The target was a carrier domain-containing protein from Micromonosporaceae, possibly a single domain of it.

Target sequence: MATRYLAAILATCADVLGRRPGAEENFFEIGGDSVTATDLFLRLESRLGVELDVALFFEARDFRELASRLAESTGRPVDRSMPGASG

Starting minibinder sequence: SLSEFYLLFEAAVRIYGYAAKNAAKNPKLKEIKKEVDDYLKSLTPESLIEEKREIYRRILKLLRKLIKEIKDEADREFFIKIRDMIKEAERAS

Modelled complex:
Amino acid sequence: MATRYLAAILATCADVLGRRPGAEENFFEIGGDSVTATDLFLRLESRLGVELDVALFFEARDFRELASRLAESTGRPVDRSMPGASG
Amino acid sequence: SLSEFYLLFEAAVRIYGYAAKNAAKNPKLKEIKKEVDDYLKSLTPESLIEEKREIYRRILKLLRKLIKEIKDEADREFFIKIRDMIKEAERAS
């Protein structure tokens, strides 16, 4: 679950920053700023099909934690078509 | 405060996203996109402390300009809610 989010986050960062970061890196420590964060945030929402919480984005210590928090907050990754099951 | 910064950042992100998505259809949205990009360049926790009045004035102006351009009622209501949240945060600060 979180692994798919992490892969999407790192790939999207490569598009925004021109290089793919490591999972233990922090967006702002590797040269991100408010403008590139906006670009990343919007691209991630589009790619993942979820609404992202801005606070989670800024509060996560690294990309791995961001991916984990996103997975935790949505429950299941991108599940739009079949709510599946028992509730 | 950090909660104020997060609110202002999210508002700017949402303005940018809407303006960018619709800029081809409306030259005023193309201009708003440019203005919010400049706003984002100046928005930091430090600038919120040092220039609070200006930081609030600029985002509220951007929201007013954006809302006038939105035709869809649900989209307009969404941004009106954001505007009201920002007005309340300014009053409370």

All structures and binding outcomes here were computed predictions rather than measurements.

## Mutant 1: K41V

Checked in silico, K41V looked like a wash for binding. Lys41, on the binder's second helix, had rested against target Val35, whereas the shorter valine only grazed it. That contact apparently counted for little, and the starting sequence remained the working design.

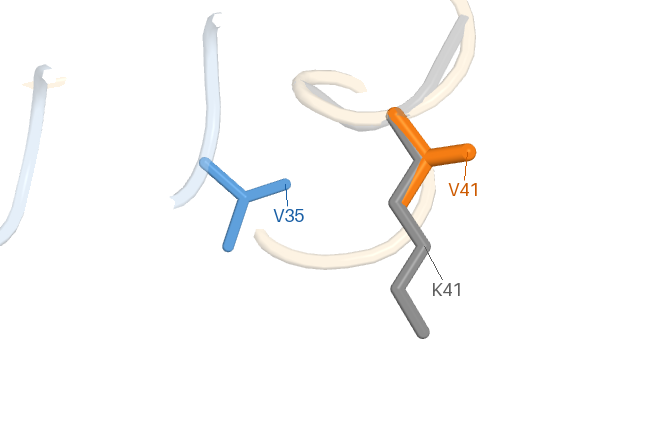
K41V near target Val35, with the old binder laid onto the new pose, the old side chain in gray, the new one in orange and the target residue in blue. In every panel, a dashed line is a polar contact in that particular model; the description keeps to bonds found in a majority of the models.

## Mutant 2: V13Q

Placed in the working design, V13Q shifted predicted binding sharply for the worse. Val13, on the binder's first helix, had nestled against target Thr38, Phe41 and Leu42. The mutant could not be placed reliably, but a longer, polar side chain plausibly suited this largely hydrophobic patch poorly. Val13 was kept.

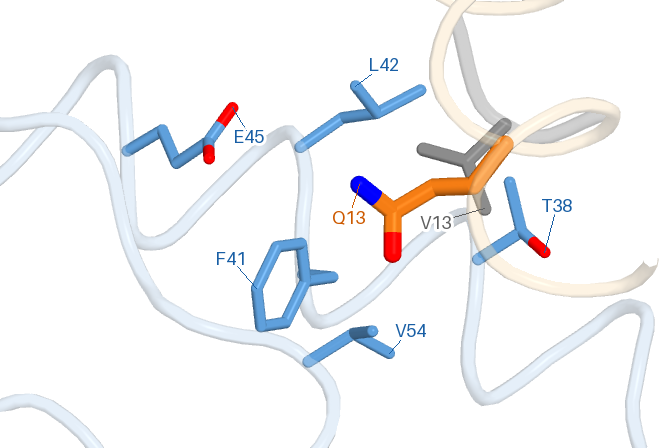
V13Q with target Thr38, Phe41, Leu42, Glu45 and Val54.

## Mutant 3: K41L

The K41L mutant's predicted engagement with the target remained steady. Leucine preserved the contact with target Val35, and binder Glu10 and Ile82 picked up contacts with target Met82. Extra contacts in a model need not add up to a benefit, and the mutation was dropped.

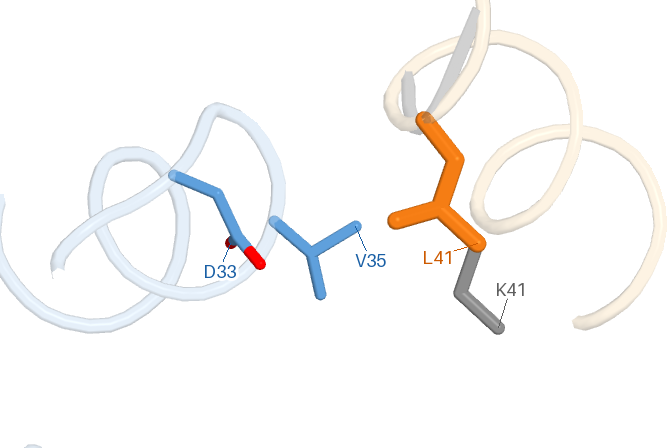
K41L near target Asp33 and Val35, with the old binder laid onto the new pose.

## Mutant 4: R14H

Modelled in complex with the target, R14H seemed a weaker binder. Arg14, on the binder's first helix, had lain against target Phe41 and formed a salt bridge with target Glu45. Histidine is shorter and mostly uncharged, so it probably could not replace that pairing, though no dependable pose emerged to show this. Arg14 stayed.

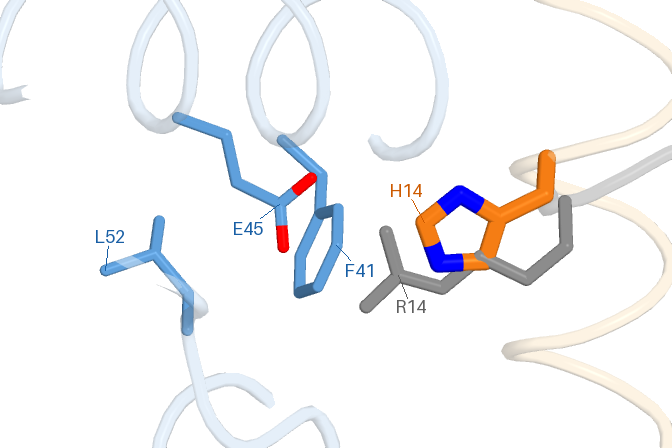
R14H with target Phe41, Glu45 and Leu52.

## Mutant 5: F9Q

In silico, F9Q looked like a major downgrade in binding. Phe9, on the binder's first helix, had reached across target Ser34, Ala37, Val54 and Phe58. The mutant's placement was uncertain, but a flexible amide would be a poor substitute for a broad aromatic ring on this mostly nonpolar surface. Phe9 was retained.

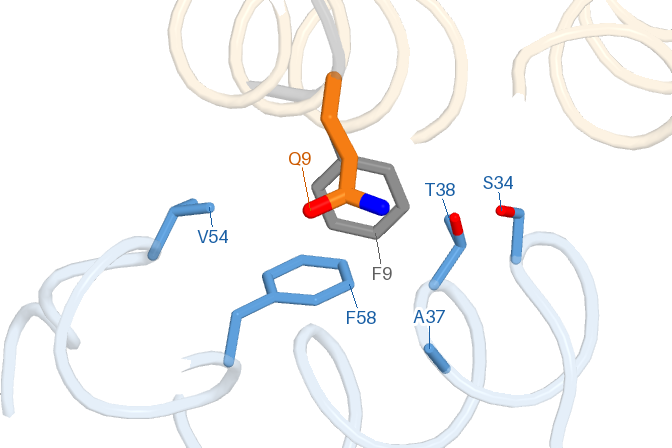
F9Q laid onto the earlier design's pose, with target Ser34, Ala37, Thr38, Val54 and Phe58.

## Mutant 6: E10Y

Introduced into the working design, E10Y shifted predicted binding favorably. Both residues at this first-helix position touched target Val54, but a ring probably made a better neighbor for valine than a carboxylate did. Binder Tyr6 also gained contact with target Val54 and a hydrogen bond to target Glu59, while binder Arg14 reached target Gly84, so some of the benefit may have been indirect. E10Y was carried forward.

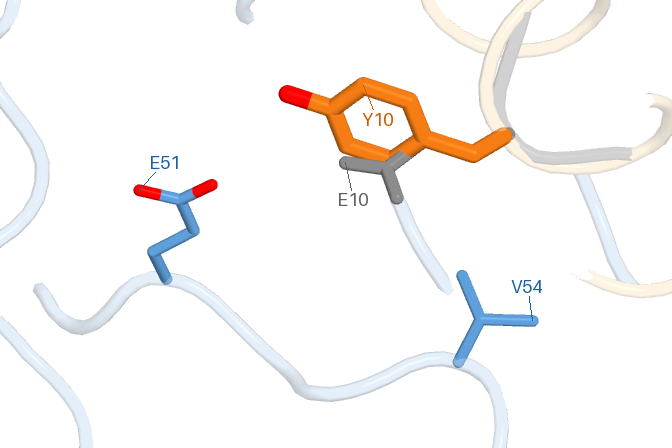
E10Y near target Glu51 and Val54, with the old binder laid onto the new pose.

## Mutant 7: A74E

With A74E, modelled engagement with the target held level. Neither alanine nor glutamate at this site on the binder's fifth helix made lasting contact with the target, so the added charge had no obvious partner there. Ala74 stayed.

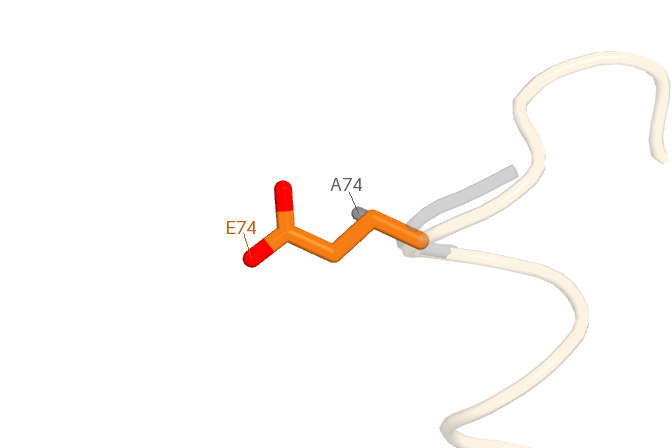
A74E, with no target residue close enough to draw.

## Mutant 8: S42E

Modelled with the target, S42E seemed no different as a binder. This second-helix position had no persistent target contact before or after. Binder Phe9 gained a contact with target Thr38, to no evident advantage, and the mutation was set aside.

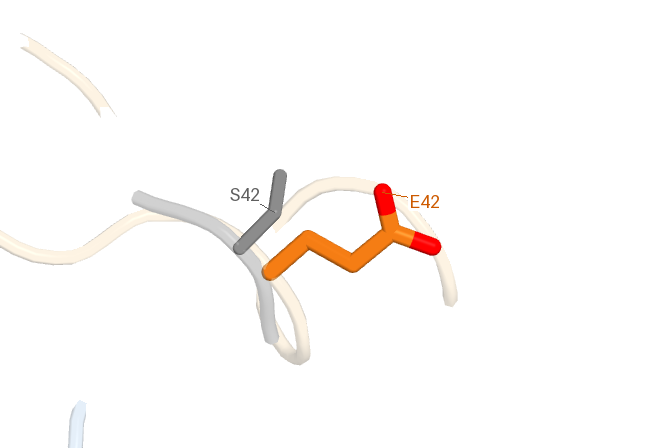
S42E, with no target residue near enough to show.

## Mutant 9: F5M

The computational check marked F5M as a downgrade in binding. Phe5, early in the binder's first helix, had pressed against target Phe58, while methionine only brushed that residue and target Ser34. Since methionine is also hydrophobic, the ring's shape and area probably mattered. Phe5 was kept.

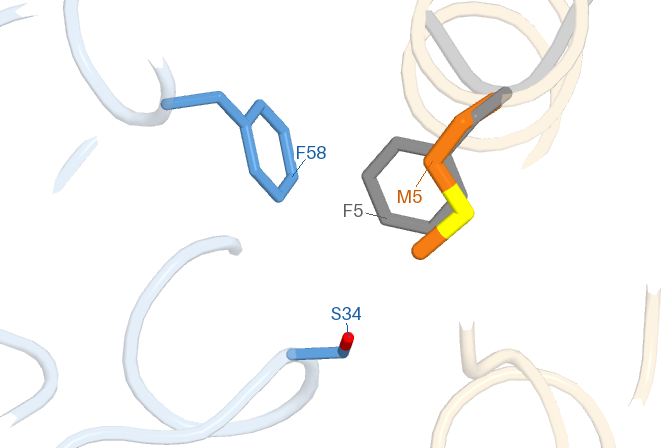
F5M with target Ser34 and Phe58.

## Mutant 10: D37H

In the working design, D37H shifted predicted binding strongly for the better. Asp37, on the binder's second helix, had scarcely reached target Val35; histidine settled against it, and binder Phe9 gained contact with target Thr38. Replacing a negative charge with a mostly neutral ring probably suited the nonpolar valine. D37H joined E10Y in the working design.

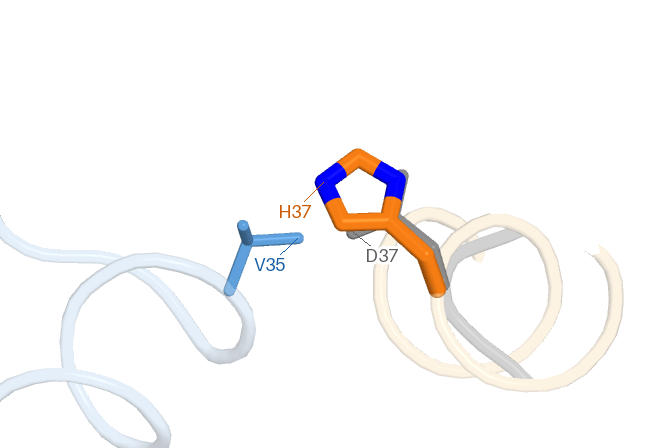
D37H beside target Val35.

## Mutant 11: H37F

The H37F mutant's engagement with the target was predicted to fade. Phenylalanine lay against target Val35 as histidine had, so the contacts did not explain the loss. Histidine's smaller size or its polarity may have fitted the site better, and it was retained.

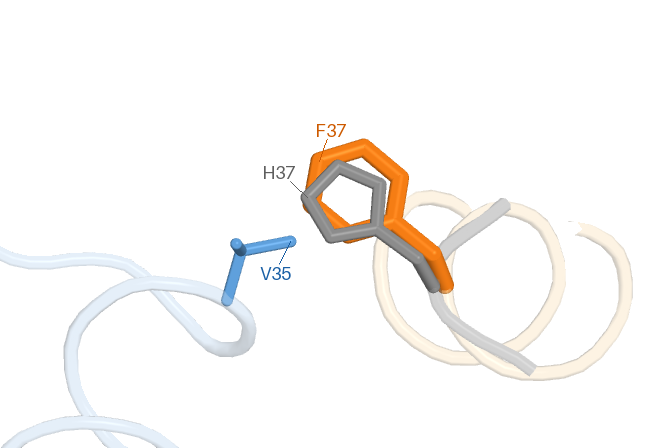
H37F beside target Val35.

## Mutant 12: K34E

In the modelled complex, K34E seemed to bind about as well as the working design. Neither residue at this second-helix position stayed in touch with the target, which probably explained why reversing the charge mattered so little. Binder Leu40 gained a contact with target Ser34, but the mutation was not kept.

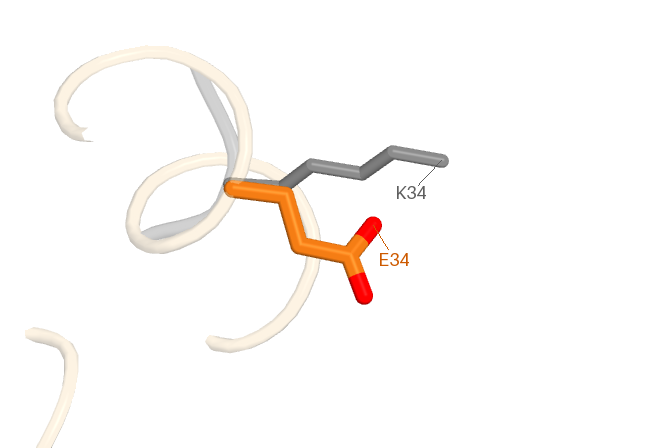
K34E, with no target residue close enough to draw.

## Mutant 13: S42E

Checked in silico again, now alongside His37, S42E looked like a wash. Glutamate, like serine, found no stable partner on the target, and this time no contacts changed elsewhere. Binder Ser42 stayed.

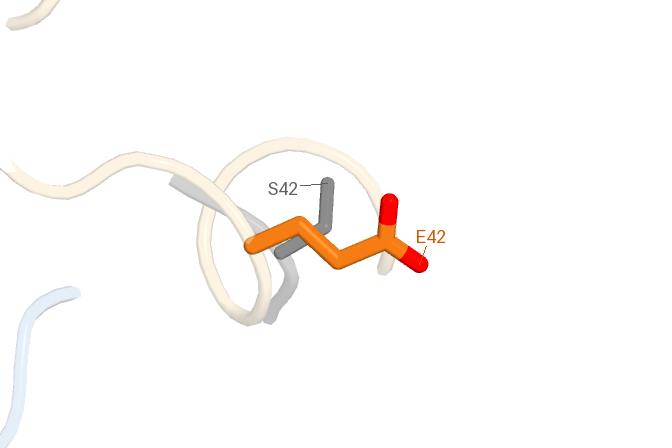
S42E, with no target residue within drawing distance.

## Mutant 14: V13A

Placed in the working design, V13A moved predicted binding in a favorable direction. Valine had sat against target Thr38, Phe41 and Leu42, whereas alanine only skimmed these and target Gly84. Binder Phe9 also lost contact with target Ser34, and binder Tyr16 with target Leu42.

These losses did not account for the gain. One reading, consistent with the poor result for glutamine, was that space here was tight and a smaller side chain let the helix seat more comfortably. V13A was carried forward with E10Y and D37H.

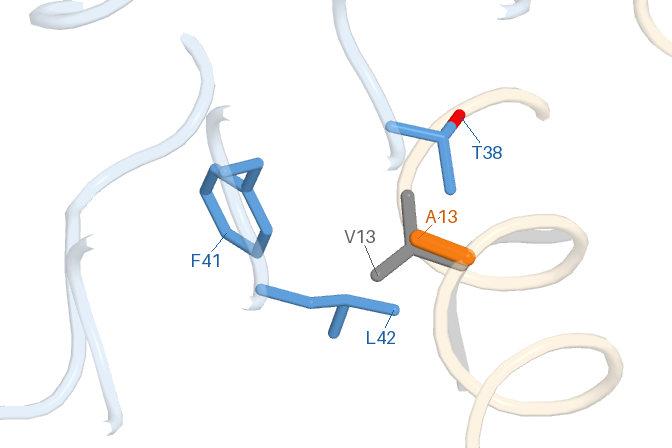
V13A with target Thr38, Phe41 and Leu42.

## Mutant 15: A74E

Predicted engagement stayed steady when A74E was tried in the updated working design. Binder position 74 still made no sustained contact with the target as either residue, and alanine remained.

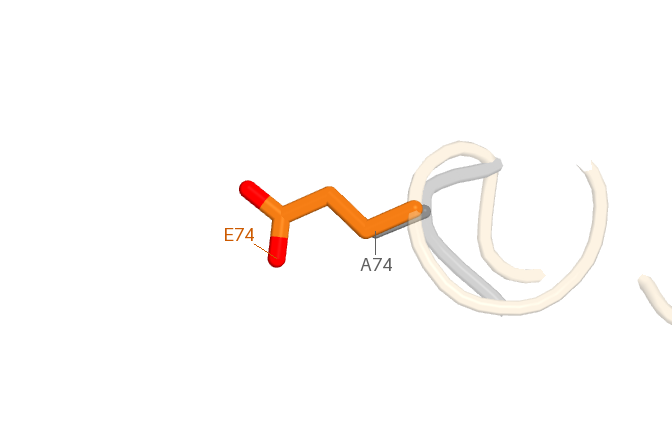
A74E, with no target residue near enough to show.

## Mutant 16: G17I

Modelled in complex, G17I seemed a far weaker binder. Gly17, one helical turn beyond binder Ala13, had been in glancing contact with target Leu42, Gly84 and Ala85. No trustworthy pose was found for the mutant, but a bulky, branched side chain probably had no room where the chains passed so close. Gly17 was kept.

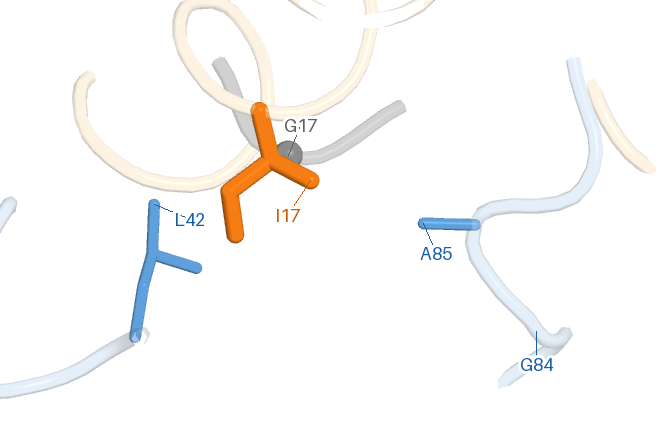
G17I with target Leu42, Gly84 and Ala85.

## Mutant 17: F5N

In silico, F5N looked like a severe downgrade in binding. Asparagine lost the ring's contact with target Phe58 and made no lasting replacement, while binder Phe9 lost contact with target Phe41. Together with F5M, this suggested that the position needed a large nonpolar surface, preferably aromatic. Phe5 stayed.

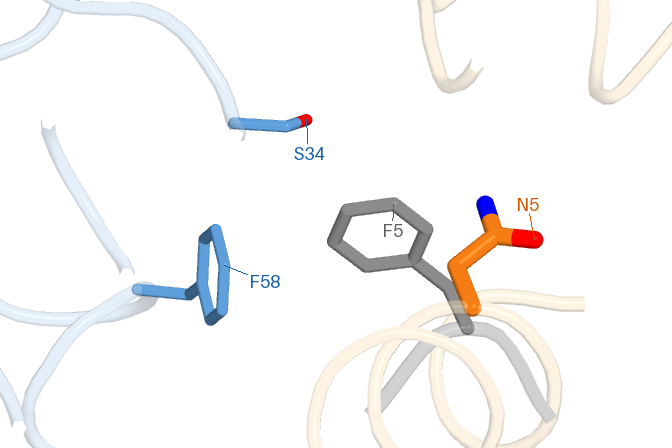
F5N with target Ser34 and Phe58.

## Mutant 18: K41E

Added to the working design, K41E left predicted binding where it was. Glutamate leaned on target Val35 as lysine had, perhaps through the methylene groups both possess. As with valine and leucine, side-chain identity seemed to matter little here, and binder Lys41 remained.

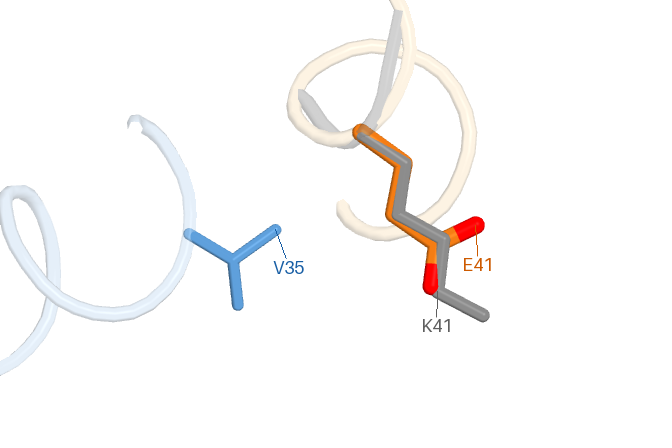
K41E beside target Val35.

## The final design

The best design carried E10Y, V13A and D37H. It was predicted to bind far better than the starting sequence, and its interface was modelled with confidence.

Final sequence: SLSEFYLLFYAAARIYGYAAKNAAKNPKLKEIKKEVHDYLKSLTPESLIEEKREIYRRILKLLRKLIKEIKDEADREFFIKIRDMIKEAERAS

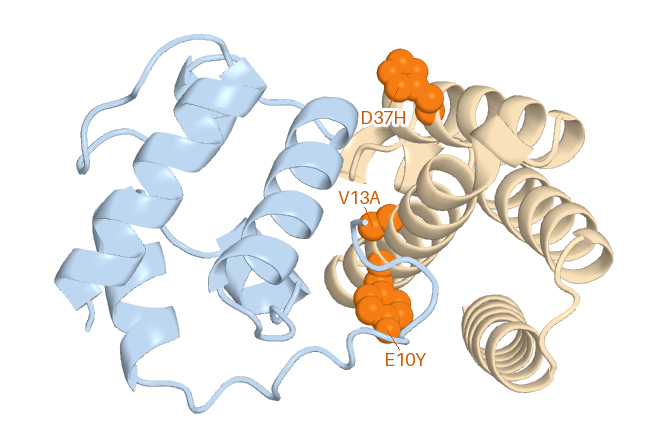
The whole final complex, with the target in pale blue, the binder in pale orange and the side chains changed by E10Y, V13A and D37H as orange spheres.

## What this target wanted

The predictions favored an aromatic face on the binder's first helix. Phe5 met target Phe58, Phe9 spanned target Ala37, Thr38, Phe41, Val54 and Phe58, and Tyr10 covered target Val54. Binder Tyr6, though never mutated, lay on the same surface and hydrogen-bonded to target Glu59. Further along, the models preferred small residues at binder positions 13 and 17, facing target Leu42, and the long, positive Arg14 opposite target Glu45.

On the second helix, histidine at position 37 was favored over both aspartate and phenylalanine beside target Val35. Nearby, binder Leu40 touched target Val35 and Thr38, binder Tyr16 met target Thr38, and binder Leu43 made a backbone hydrogen bond to target Ser34. Binder Tyr18, Asp75, Phe78 and Phe79 gathered around target Pro83, and binder Lys21 reached target Gly87, but none of these supporting residues was tested by mutation. The substitutions tried at binder positions 34, 41, 42 and 74 made little predicted difference.

The predictions argued against giving up the rings at binder positions 5 and 9, especially for polar amides, against glutamine at 13 or bulk at 17, and against trading Arg14 for histidine. They favored rings on the target's nonpolar surface, small side chains where the two chains came close, and an intact salt bridge alongside.